User: My target is an Arc-like DNA binding domain-containing protein from Acinetobacter, possibly just one domain of it.

Target: MSREDPQLKVRLPQELKDKITESASNLGRSINADVVARLEESFQSFTSNKIDFAHGYLIAFLRAQAAIYHAAIMDLGNAFQKEPFPDLLHEQTRYKILFNEINKLIKSLEEKLLPFDSADNKDAILELLNNPKNLEE

Starting minibinder: DDEDEDEFEELKAELAELMADGSVPINSKKVKKLNEKFADFLASDSDDPFDKLMAELIKAQASGGSPDEIVRILREIRKV

Predicted structure:
């Protein structure tokens, strides 16, 4: 908070004043800093927060859809092993196309949402590579 | 406007429960209806053509759209 910033004087109910005092102390900042941060947060676009959540859910939806396509690929492969009807192979190929396209879309959306700073991503990748259980997926 | 925000918060809570489950059962009747509501929100609340096409994809899945229809939509999304 700069000394050159304008001042605003407001009356607060005692209960609210106690809450903001405790909040600022818990976060290790001044009461003024905590009030400013909370007011700034309250003026952030509600639409932006909705879109960020929506994109997170899109990944979950696409992963569920990819799992369905993968299961269909496996089931059709097993059915073809039992009775090698050409229609089973044609249908399996259509699900392979869907699976490939949806995985590309998932990757594209993850890149949209993840920070480019790769430090945390590097650690997660190294953990995946160093844990044999993850490779059995 | 305030009604729209309350409706979204209810939808968000239901979708968050599905995400926390670790497996989103998108073929279930209940979840298909939730995803249709989500698709409507996504198409109406975003100006991004990507989000509008994603809404189209979700609705096609929910209505049992053919593999050919799904591929067409996926290819349109790639153009954006």
């Amino acid at each position: 908070m700069s000394r050159e910033d304008p001042q605003l004087k407001v009356r607060l109910p005692q209960e609210l004043k106690d809450k903001i005092t405790e909040s600022a102390s818990n976060l290790g900042r001044s009461i003024n800093a905590d009030v400013v941060a909370r007011l700034e947060e309250s003026f952030q676009s509600f639409t932006s927060n909705k879109i960020d959540f929506a994109h997170g859910y899109l990944i979950a939806f696409l992963r569920a859809q990819a799992a369905i396509y993968h299961a269909a690929i496996m089931d059709l492969g097993n059915a073809f092993q039992k009775e090698p009807f050409p229609d089973l192979l044609h249908e399996q190929t259509r699900y392979k196309i869907l699976f490939n396209e949806i995985n590309k879309l998932i990757k594209s959306l993850e890149e949209k949402l993840l920070p480019f700073d790769s430090a945390d991503n590097k650690d997660a990748i190294l953990e995946l590579l160093n844990n044999p259980k993850n490779l059995e997926e | 406007d305030d009604e729209d925000e309350d409706e979204f918060e209810e939808l968000k809570a239901e979708l968050a429960e599905l995400m926390a489950d670790g497996s989103v059962p998108i073929n279930s009747k209940k979840v298909k209806k939730l995803n249709e509501k989500f698709a409507d929100f996504l198409a109406s609340d975003s100006d991004d053509p990507f989000d509008k096409l994603m809404a189209e994809l979700i609705k096609a899945q929910a209505s049992g759209g053919s593999p050919d229809e799904i591929v067409r939509i996926l290819r349109e999304i790639r153009k954006v």

How does the binder sit?

Model: Its four helices lie against a helical, largely hydrophobic surface. Helices 1 and 2 cover target F46, K50, F53 and Y57, and the loop between them reaches target F61 and A64. Helix 3 meets target H55 and L58, while helix 4 runs along target R94 to L105. All structures and outcomes here are computed, with no experimental confirmation.

User: Give me a call on binder mutations L15F/V24W/I26N/F50D: keep, cut, or indifferent?

Model: Cut; predicted binding worsens. The new aromatics add contacts as the pose shifts, but loop N26 loses isoleucine's hold on target F61, A64, Q65 and I68, and helix 3's D50 leaves target L105 and L109. Making two hydrophobic contacts polar probably outweighs the additions.

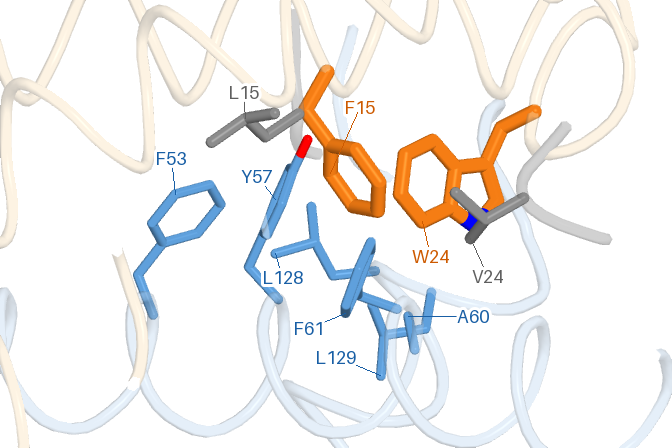
V24W and L15F near target F53, Y57, F61 and L128, with old side chains gray, new ones orange and target residues blue. Each close-up shows one of several predicted models, with close polar atoms joined by dashes; the text goes by what most predictions agree on, which may be fewer bonds.

User: Is K12F/L18F/M19A/P67T a gain or a loss?

Model: Seemingly neither; a predicted wash, so the parent sequence stays. Helix 1's A19 gives up target F53, Y57 and A60, while helix 4 gains a salt bridge to target E101 in a shifted pose. These may cancel.

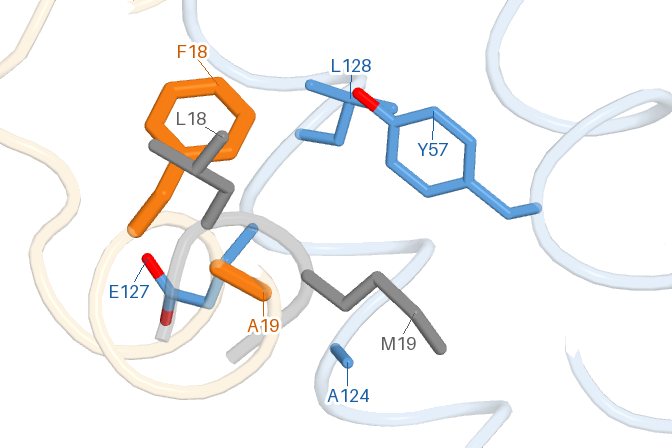
M19A and L18F with target Y57, A124, E127 and L128.

User: Is the binder worse after P25T/P67D?

Model: Yes, it is predicted to bind far worse, with no reliable placement. Loop P25 has no lasting contact and helix 4's P67 only grazes the target, so contacts don't explain this.

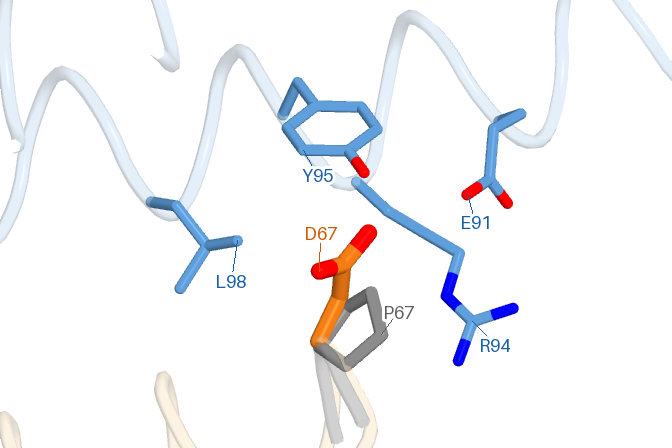
P67D overlaid on the parent pose near target R94 and L98.

User: Would M54F/L74I count as affinity-maturing?

Model: No, it erodes predicted affinity. Helix 3's F54 adds target L109 and helix 4's I74 adds target I102 and L105, but binder D51 loses its hydrogen bond to target H55. The stiffer side chains may fit less comfortably.

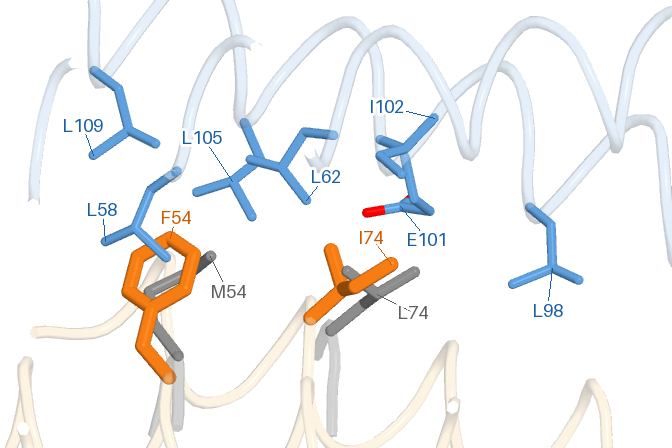
M54F and L74I with target L58, I102, L105 and L109.

User: Keep or cut E9L/L15F/N35Q/L42Q?

Model: Cut; predicted binding worsens sharply, leaving no dependable pose. In the parent's helix 2, N35 hydrogen-bonds to target Y57 and L42 touches target L58. Disturbing them may matter, but no mutation is isolated.

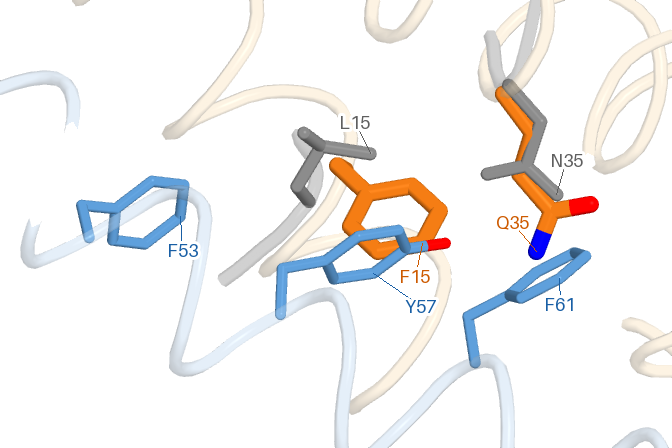
L15F and N35Q overlaid on the parent pose by target F53, Y57 and F61.

User: Gain or loss for K12L/L18F/D51E/D68E?

Model: A predicted loss. Helix 1 gains contacts with target K50 and Y57, and binder E68 keeps the salt bridge to target R94. However, the longer E51 misses target H55 and the binder's loop loses contacts, perhaps costing more.

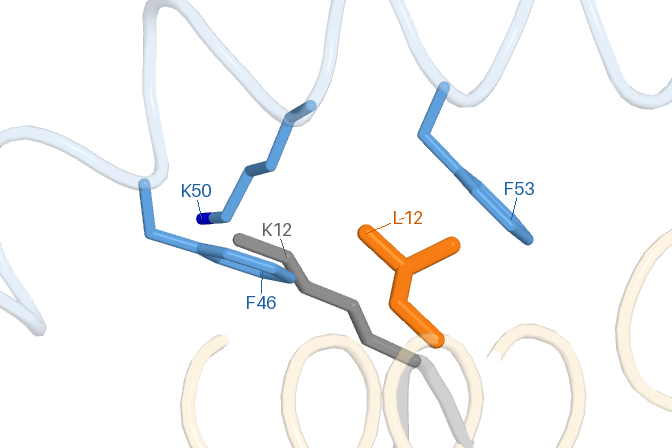
K12L with target F46, K50 and F53.

User: Does N35F/F38Y make a worse binder than the parent sequence?

Model: Yes, far worse in the prediction, which finds no convincing pose. Binder F35 cannot make asparagine's hydrogen bond to target Y57, and Y38 brings a hydroxyl toward target A54, Y57 and L58. Either could contribute.

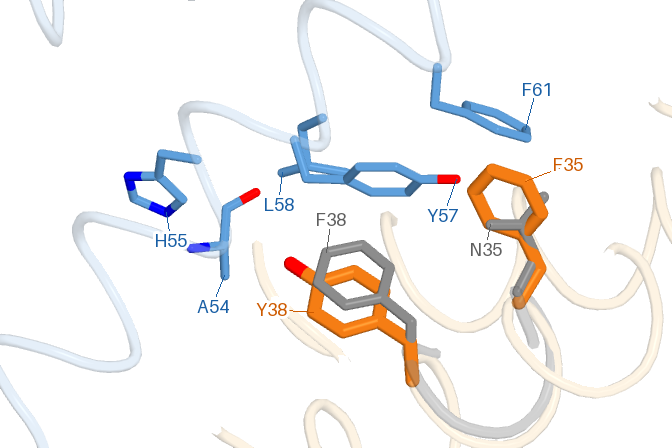
F38Y and N35F overlaid on the parent pose by target A54, Y57, L58 and F61.

User: Would L15I/L74R mature affinity?

Model: No, predicted affinity falls steeply and the placement becomes uncertain. Binder L15 ordinarily rests on target F53 and Y57, and L74 on target E101. Arginine might pair with that glutamate, but the hydrophobic surroundings may resist a charge.

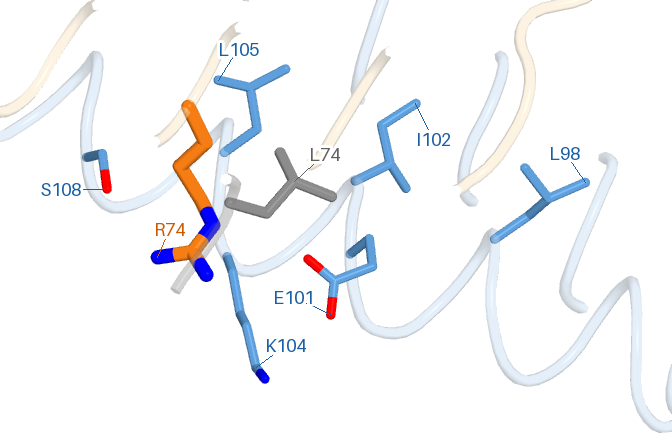
L74R amid target L98, E101, I102 and L105.

User: What is your call on A16S/V24H?

Model: Keep; predicted binding improves, making this the parent sequence. In the loop, V24 touches only target A60, whereas H24 also contacts A64 and hydrogen-bonds to Y57. Histidine's polar ring likely supplies the gain, since position 16 still only brushes target F53.

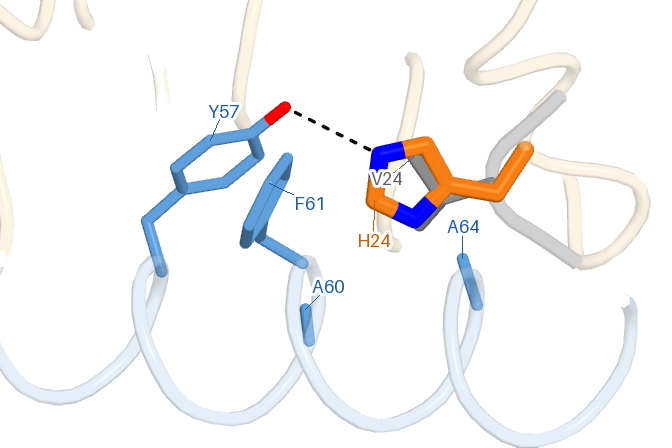
V24H with target Y57, A60, F61 and A64.

User: Is M19A/D51L a gain or a loss?

Model: Seemingly a loss, as modelled. Binder A19 trades target F53, Y57 and A60 for L128, and L51 trades the hydrogen bond with target H55 for contact with K50. The pose shifts, pulling binder H24 off target Y57, and the new contacts apparently fail to compensate.

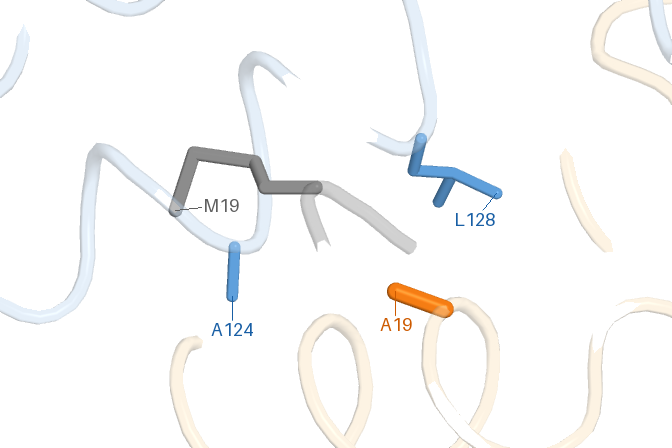
M19A with target A124 and L128.

User: Is the binder worse after D51L/P67D?

Model: No, it is predicted to bind better and becomes the parent sequence. Binder L51 lies against target K50 and I51, and D67 forms a salt bridge with target R94, which proline only grazes. The pose shifts and binder H24 again leaves target Y57. Both mutations appear in earlier losing trials, so their value seems to depend on context.

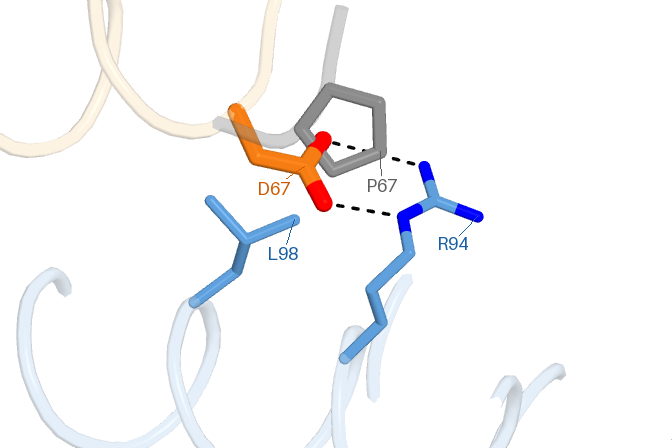
P67D with target R94 and L98.

User: Would S16M/F38L/D45T/Q61Y be affinity-maturing?

Model: Yes, it raises predicted affinity, and all four carry forward. Helix 3's Y61 retains glutamine's contacts, including the hydrogen bond to target Y69, and adds packing against that ring. Helix 2's T45 replaces a salt bridge to target K50 with a hydrogen bond, L38 keeps target F53 and Y57, and M16 hardly touches the target. Tyrosine's broader surface may help, but credit cannot be divided.

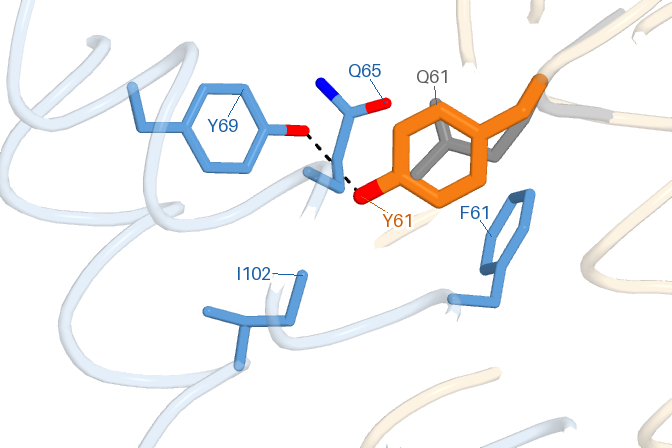
Q61Y with target F61, Q65, Y69 and I102.

User: Keep or cut F8W/L15I/T45W/R78Y?

Model: Cut; predicted binding worsens. Helix 4's Y78 removes a positive charge near target K104, but helix 1's W8 loses target F46, and W45 loses both hydrogen bonds to target K50. Those losses plausibly dominate.

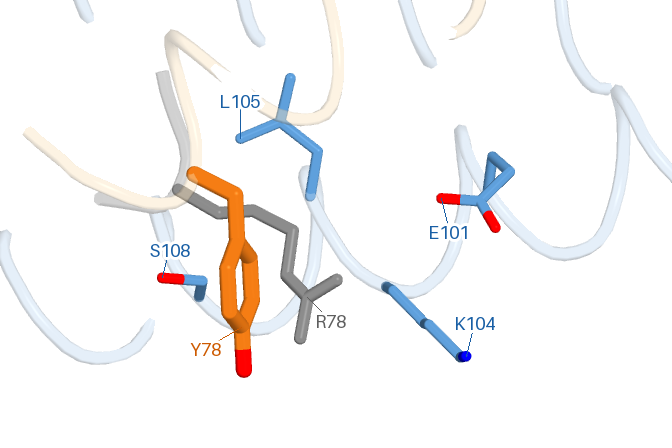
R78Y with target E101, K104, L105 and S108.

User: Gain or loss for L18I/N35Q?

Model: A predicted loss. Binder position 18 stays off the target. The longer Q35 keeps the hydrogen bond to target Y57 but packs against F61 instead, suggesting that asparagine's reach fits better.

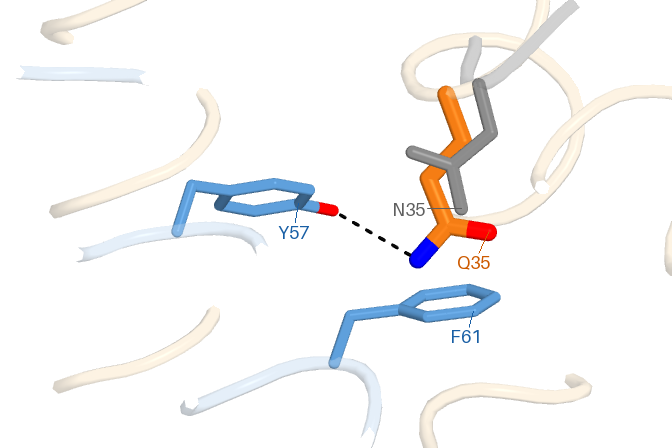
N35Q with target Y57 and F61.

User: Does D4E/K52H make a worse binder?

Model: No, predicted binding is about the same, so the parent sequence stays. Helix 1's E4 gains contact with target F46, while helix 3's position 52 stays clear of the target. Both look peripheral.

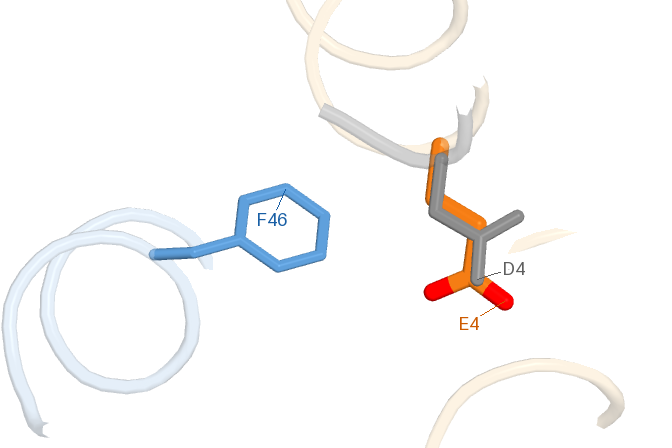
D4E with target F46.

User: Would D4E/L15M mature affinity?

Model: No, predicted affinity stays flat, and neither is kept. Binder E4 only skims target F46, while M15 keeps target Y57 and adds F53. Flexible methionine seems an even exchange for leucine.

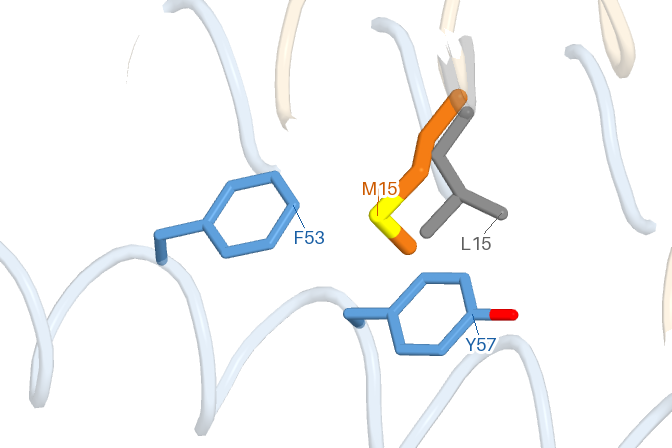
L15M with target F53 and Y57.

User: What is your call on P25T/L38Y?

Model: Indifferent; predicted binding is flat and the parent sequence stands. Binder T25 stays off the target, and Y38 covers target F53 and Y57 as leucine does. Both are tolerated here despite appearing in earlier steep losses.

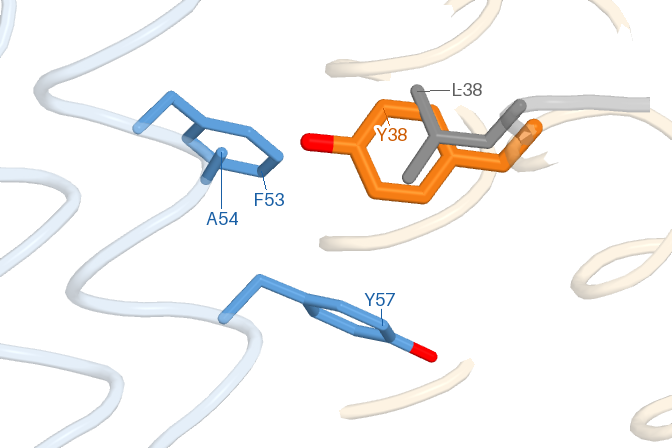
L38Y with target F53, A54 and Y57.

User: Is L15W/L74Y a gain or a loss?

Model: Seemingly a loss in predicted binding. Binder W15 reaches target I125 and L129, and Y74 hydrogen-bonds to target Y69. Yet binder Y61 stops packing against that same ring, so the added bulk may displace useful contacts.

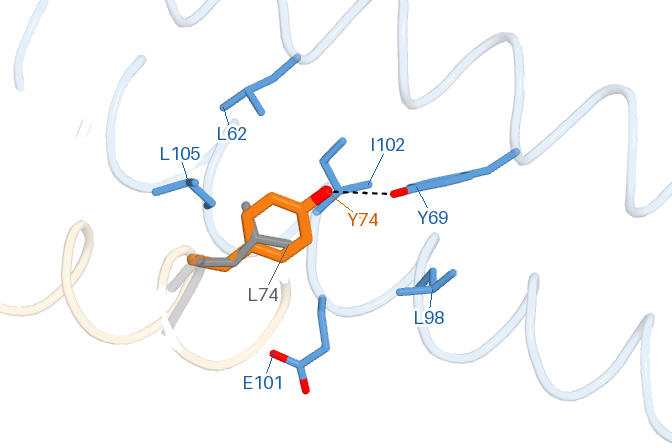
L74Y with target Y69, E101, I102 and L105.

User: Which design is best overall, and what does this target want?

Model: The best carries A16M/V24H/F38L/D45T/D51L/Q61Y/P67D. It is predicted to bind far better than the start, with a confidently modelled interface.

Final sequence: DDEDEDEFEELKAELMELMADGSHPINSKKVKKLNEKLADFLASTSDDPFLKLMAELIKAYASGGSDDEIVRILREIRKV

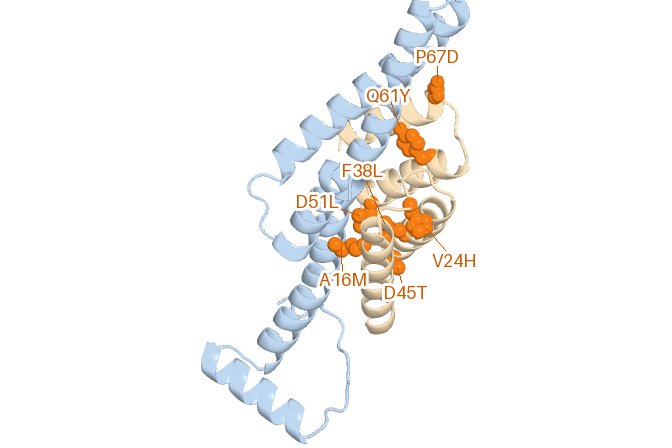
The final complex, with the target pale blue, the binder pale orange and mutated side chains as orange spheres.

The predictions favor hydrophobic cover for target F53, Y57, L58 and F61, supplied by binder F8, L15, I26, L38, F50 and M54, with L51 on target I51 and L74 on target I102. They also favor well-placed polar partners: binder N35 for target Y57, T45 for K50, Y61 for Y69, D67 for R94 and R75 for E101.

They discourage polar replacements for binder I26 and F50, large aromatics at binder 15, and replacing binder N35 or L74. Extra contacts alone often bring no predicted gain, and because these mutations come in groups, each single-position preference remains an inference.